The target is the BetR domain protein from Occultella.

Target sequence: MDEDSEARAVDATVTATVRGLAHSRRVTSASLAQLCGIGTSQMTARLNGRASWKLREVVLLARYFQVSLDDLVSGNVSLAPRPKR

Starting nanobody (VHH), numbered sequentially along the chain: QVQLQESGGGVVGPGGSLRLACAFSGRTSSIPIIAWFRQTPGEERDFVAAINWRIGVASYGDFVEGRFTITRDNAKNTVNLQMNFLKPEDTADYYCAAIDGSRGGSRFGYWGQGTQVTVSS

Computed backbone of the complex, before any changes:
């Protein structure tokens, strides 16, 4: 199994998942940038797949969207927030 | 359980187009991510594109440069990869794979058998 290609696919999974959650919850890219402490052009690059996510950004996004890191990196989310325990 | 089968590979000249399909059977609601990978002999496998099956949002590898489009068809349980402006370096075996939604993490637990794409120069 080529671990580098799967790591890039995981990065892409985060992108797809964040885009879906942001759309579903009506969160703008500018708000995501502010959340992560990066510029709006930097956030746009991540959302368009032109730059990789940093761990800090993934942690902050998982907290904001109230999903586990595991669910975020696996894409195991739904458009509606799941009920909590 | 999910089974994946690729189709649509073939031989095409440079600049040509091909449309690959990944058909799957089983519980579609249990699959969060379907992705395409490619591999040439003697080289490492490379990530091509991924789509979140549930919400339809896609992401792409750097080398795609806008030339490929991944889409889903919920009614047919398929994911398609439209490949345009093909170059000789796109020659590879193309595999679809899915993340195992029954376990956490980012493991691609289901793999197809592959379909060969050849772009002759």

Nothing here is measured in the lab: the structures and all effects on binding are computational predictions.

## Variant 1: position 104

Following a G to L substitution at position 104, the target is predicted to be bound less well than by the parent, here the starting design. G104, in the binder's CDR3, only grazes target D70. The leucine variant cannot be placed reliably, so its contacts offer no explanation. The loop may need glycine's flexibility or small size.

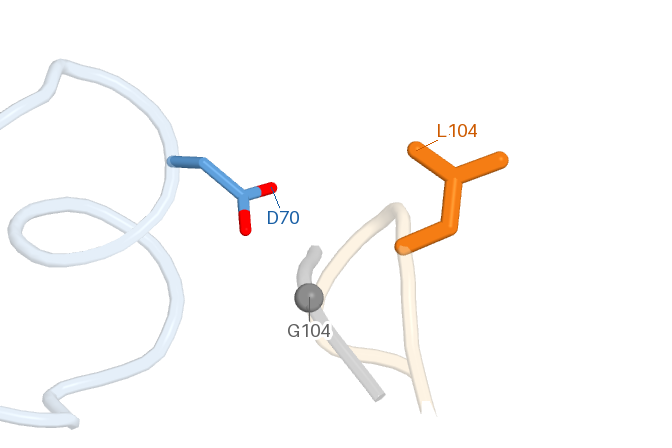
G to L at position 104 near target D70, with the variant overlaid on the parent's pose, the old side chain gray, the new one orange and the target blue. Each close-up shows one of several predicted models, with close polar atoms joined by dashes; some don't hold up in repeat predictions, and the text doesn't count them.

## Variant 2: position 32

P to L at position 32 is likely an improvement. In CDR1, proline rests against target G75 and N76, while leucine reaches S74 and keeps N76. The backbone of binder A58 also gains a hydrogen bond to target R19. The longer nonpolar side chain may fit this edge of the site better and help CDR2 settle. This variant becomes the parent.

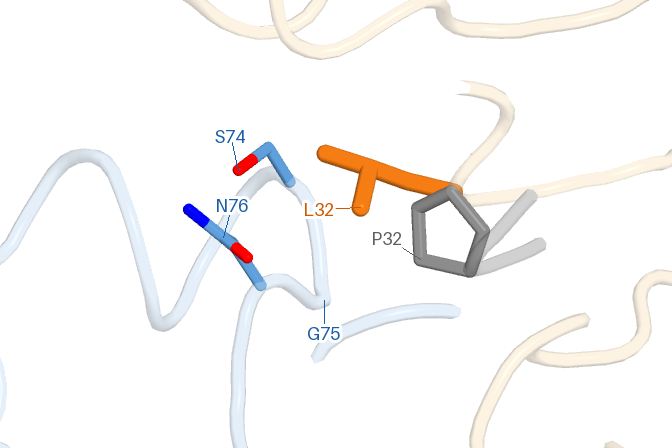
P to L at position 32, with target S74, G75 and N76.

## Variant 3: position 32

Against the target, the variant with L to Q at position 32 is predicted to perform far worse than the parent. Glutamine keeps N76 but loses S74, and the bond from binder A58 to target R19 disappears. A polar amide is probably a poor replacement for leucine's hydrocarbon tip here.

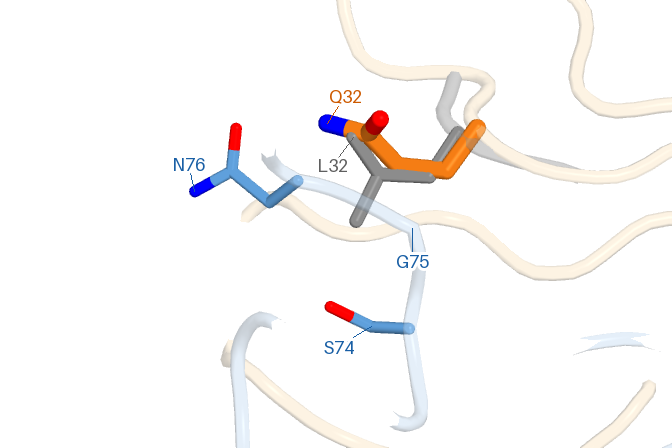
L to Q at position 32, beside target S74, G75 and N76.

## Variant 4: position 58

With A changed to T at position 58, binding is expected to be much weaker than the parent's. This CDR2 alanine bonds to target R19 through its backbone, and the threonine variant yields no trustworthy pose. Threonine has the same backbone atoms, so its branched side chain may be disturbing the local shape.

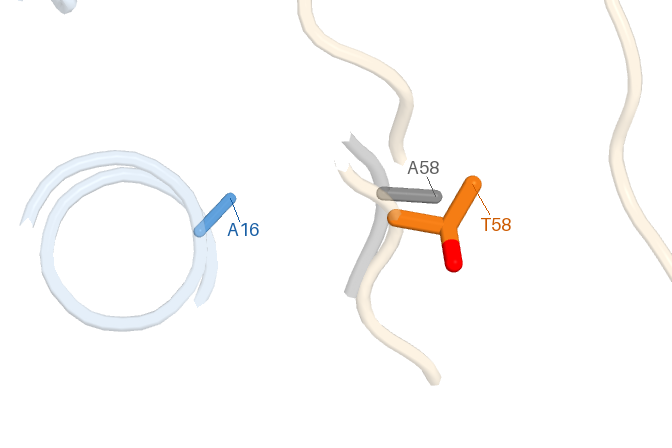
A to T at position 58, with target A16.

## Variant 5: position 99

I to F at position 99 is likely a major setback. The CDR3 isoleucine makes only marginal contact with target S74, and with phenylalanine the binding arrangement is uncertain. A light contact need not mean spare room, and the ring may not fit.

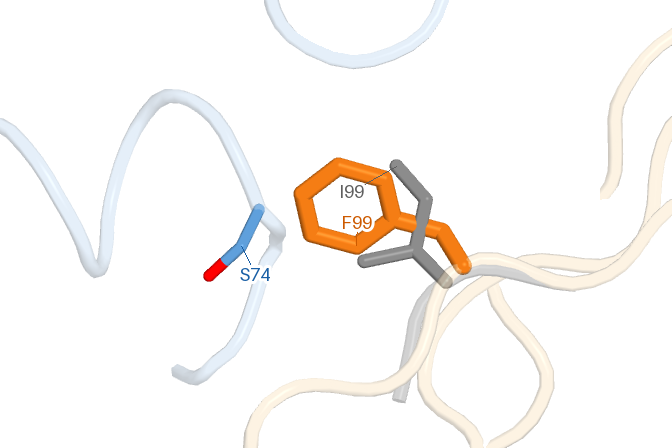
I to F at position 99, near target S74.

## Variant 6: position 32

The variant with L to I at position 32 is modelled as performing worse against the target than the parent. Isoleucine keeps target S74 and N76 and adds G75, but binder A58 again loses its bond to R19. Since these side chains are isomers, shape seems to matter as well as hydrophobicity. Of the four residues tried here, only leucine comes with that bond.

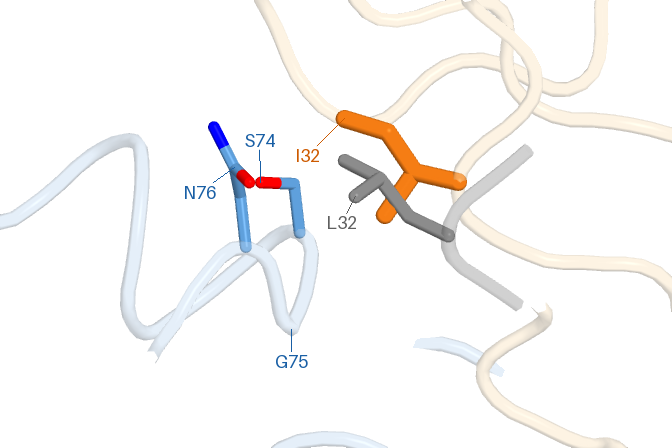
I in place of L at position 32, with target S74, G75 and N76.

## Variant 7: position 108

After F to W at position 108, the target is predicted to be bound far less well than by the parent. F108, in CDR3, lies against E6 and A9 on the target's first helix. No dependable pose emerges with tryptophan, whose double ring is plausibly too large for the space.

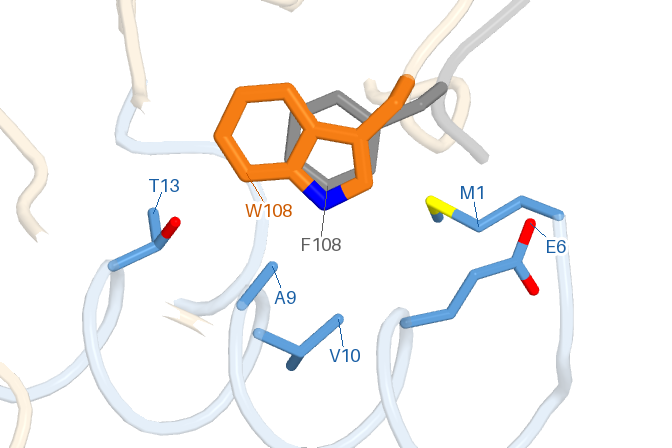
F to W at position 108, with target M1, E6, A9, V10 and T13.

## Variant 8: position 106

S to A at position 106 is likely a gain. In the parent, this CDR3 serine touches only target V10, whereas alanine touches V10, V73 and S74. Binder N52 also picks up a hydrogen bond to target T17. Burying a hydroxyl without a partner is costly, so a plain methyl probably suits the two valines better. A106 is carried forward alongside L32.

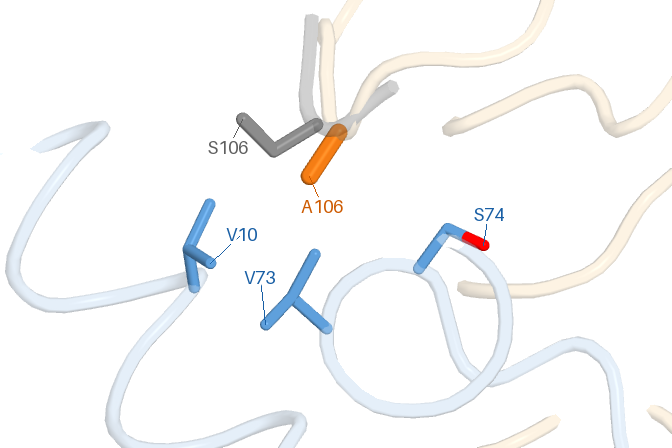
S to A at position 106, among target V10, V73 and S74.

## Variant 9: position 105

Against the target, the variant with G to K at position 105 is expected to do worse than the parent. This CDR3 glycine makes a backbone hydrogen bond to target D70. Lysine merely leans on D70, without forming the salt bridge their opposite charges might suggest, and binder A106 loses target S74. Binder V57 and S59 gain contacts with target G20 and A16, respectively, but these apparently do not compensate.

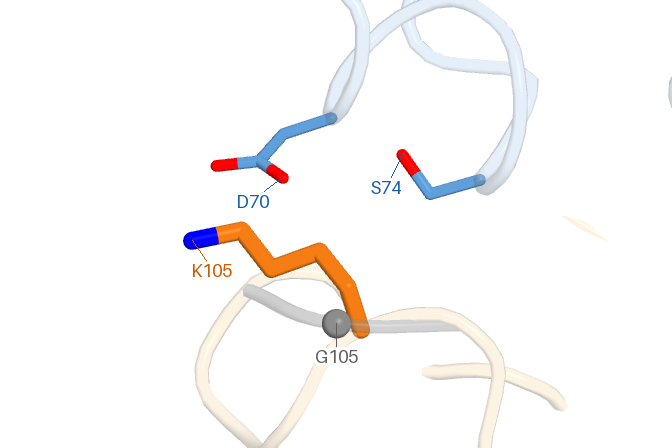
G to K at position 105, with target D70 and S74.

## Variant 10: position 55

Following I to Q at position 55, predicted binding falls far below the parent's. The CDR2 isoleucine sits against V77, S78 and L79 in a target loop, and glutamine retains only L79. With valine and leucine lining this patch, a nonpolar side chain looks like the better match.

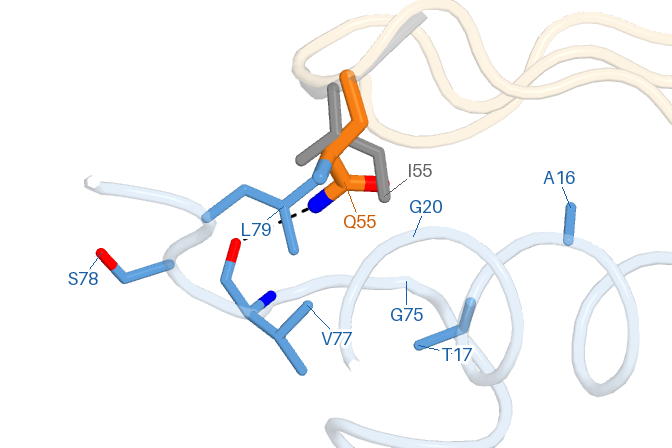
I to Q at position 55, with target A16, T17, G20, G75, V77, S78 and L79.

## Variant 11: position 33

I to V at position 33 is likely a step forward. Both residues contact target T13 from CDR1, so the contacts do not explain the difference. Valine keeps the branched, nonpolar character with one less carbon, which might ease a tight fit. V33 joins the parent.

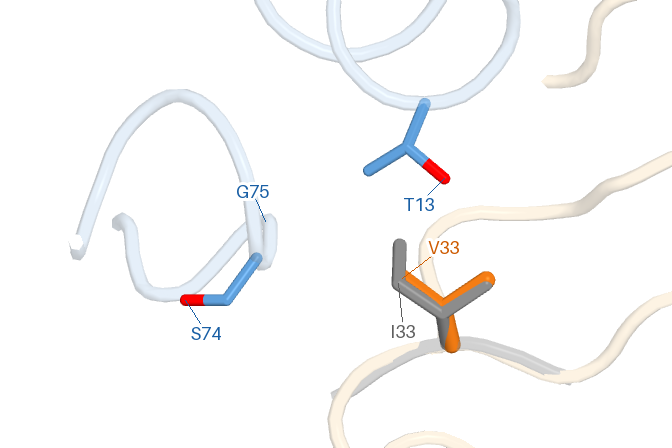
I to V at position 33, with target T13, S74 and G75.

## Variant 12: position 99

With I to K at position 99, the variant's modelled performance against the target is far below the parent's. I99 now rests on target S74, while the lysine variant has no reliable placement. Given the phenylalanine result too, this spot seems to prefer a compact aliphatic residue to either a ring or a long, charged chain.

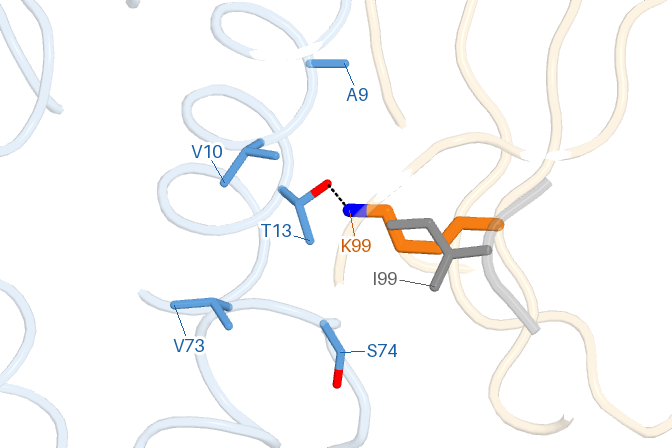
I to K at position 99, with target A9, V10, T13, V73 and S74.

## Variant 13: position 57

Following V to F at position 57, the target is predicted to be bound better than by the parent. In CDR2, valine reaches only target A16, but phenylalanine spans A16, R19, G20 and H23. Binder I55 also gains contact with G20. Small alanine and glycine residues leave a flat stretch of helix, which probably gives the ring room to lie beside the arginine and histidine. F57 is kept.

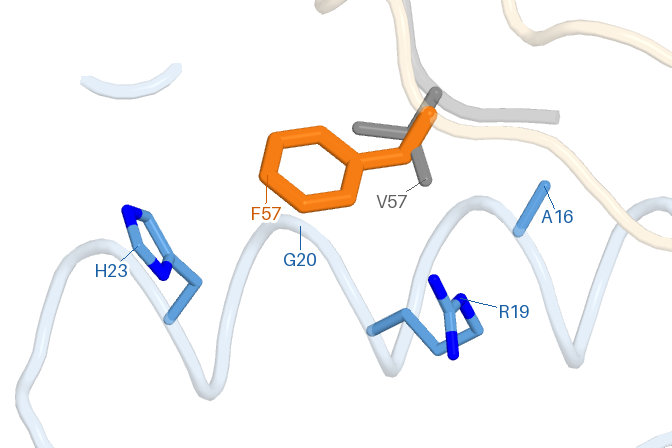
V to F at position 57, along target A16, R19, G20 and H23.

## Variant 14: position 50

A to Q at position 50 is likely a large step backward. The CDR2 alanine just brushes target A12, while glutamine presses on A12 and T13 and hydrogen-bonds to T13. However, binder V33 loses T13, and binder R45 loses its backbone bond to target D2. An unfavorable approach between binder E44 and D2 also disappears. The longer side chain may wedge the surfaces apart, costing more than its new bond earns.

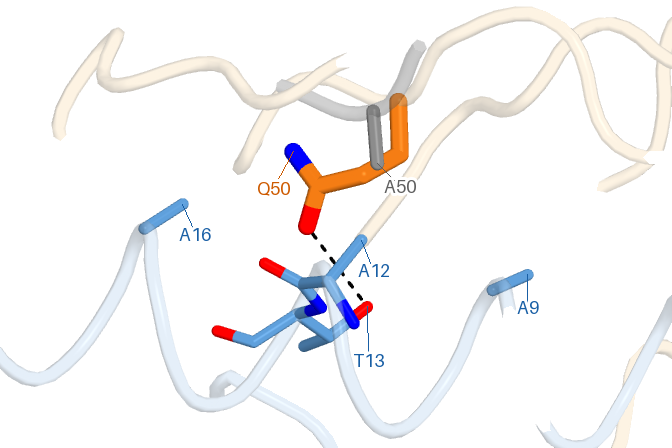
A to Q at position 50, with target A9, A12, T13 and A16.

## Variant 15: position 55

Against the target, the variant with I to R at position 55 is predicted to fare much worse than the parent. Isoleucine by now contacts target T17, G20, V77, S78 and L79, and arginine, like glutamine, keeps only L79. Binder V33 and F57 lose T13 and A16, respectively, and N52 loses its bond to T17, although S59 gains A16. Both substitutions suggest that this pocket disfavors long, polar side chains.

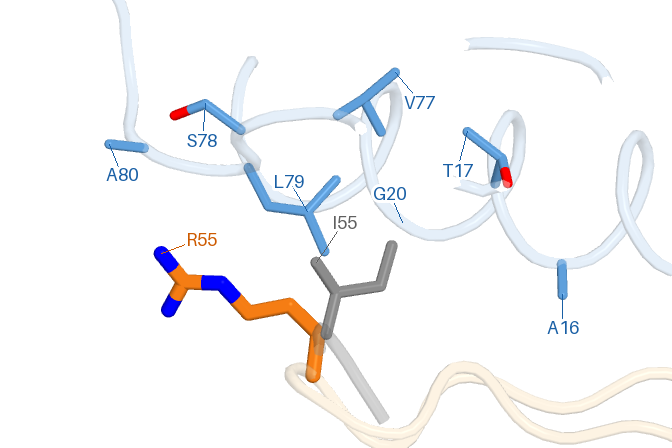
I to R at position 55, with target A16, T17, G20, V77, S78, L79 and A80.

## Variant 16: position 59

After S to P at position 59, binding is expected to be far poorer than the parent's. Both residues touch target A12 and T15 from CDR2, but binder F57 loses A16 while binder Y60 gains R19. Proline restricts the backbone and lacks an amide hydrogen, so it may distort the strand that positions F57.

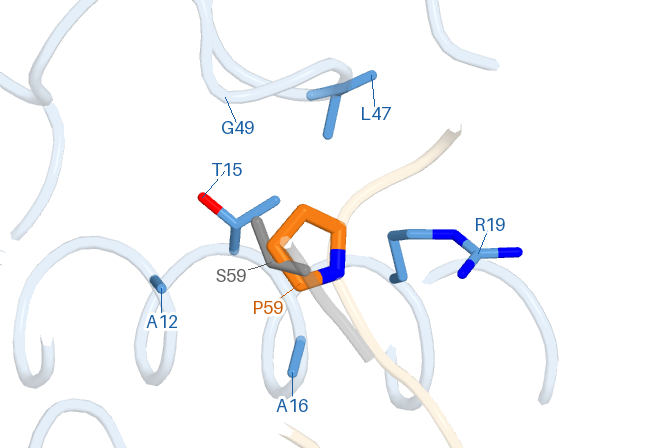
S to P at position 59, with target A12, T15, A16, R19, L47 and G49.

## The resulting design

The best design is variant 13, which combines P to L at position 32, I to V at 33, V to F at 57 and S to A at 106. Its interface is modelled with confidence, and its predicted binding is far better than the starting design's.

Final sequence: QVQLQESGGGVVGPGGSLRLACAFSGRTSSILVIAWFRQTPGEERDFVAAINWRIGFASYGDFVEGRFTITRDNAKNTVNLQMNFLKPEDTADYYCAAIDGSRGGARFGYWGQGTQVTVSS

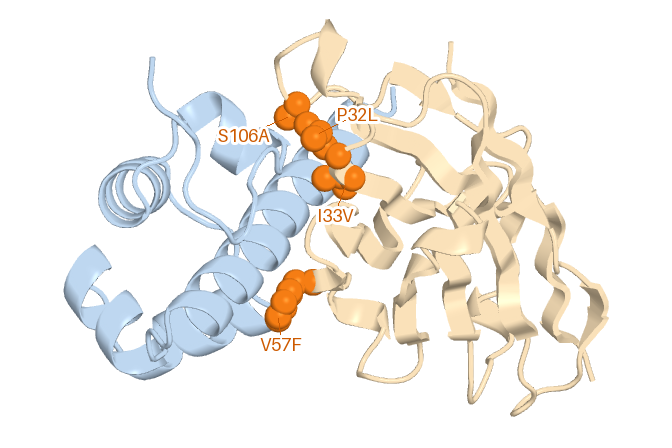
The final complex, with the target pale blue, the binder pale orange and the substituted side chains as orange spheres.

The predictions favor closely fitted, mostly nonpolar side chains along the target's first helix and its S74 to L79 stretch. On the binder, that means phenylalanine at 57 over target A16 to H23, isoleucine at 55 against V77 to L79, and leucine at 32 beside S74 and N76. Small residues are preferred at 33 (valine, on T13) and 106 (alanine, on V10 and V73), while I99 and F108 outperform the replacements tried.

Hydrogen bonds supplement this packing, linking binder N52 to target T17 and G75, R54 to N76, and the A58 backbone to R19. Binder framework residues F37 and F47 cover the helix, and R45 and D46 form salt bridges with target D2 and R8, though none of the four was varied.

The predictions argue against long polar or charged residues at 32, 50, 55 and 99, extra bulk at 58, 99 and 108, proline at 59, and large replacements for the glycines at 104 and 105. They favor added size where there appears to be open surface to cover, as at 57, and where neighboring contacts survive.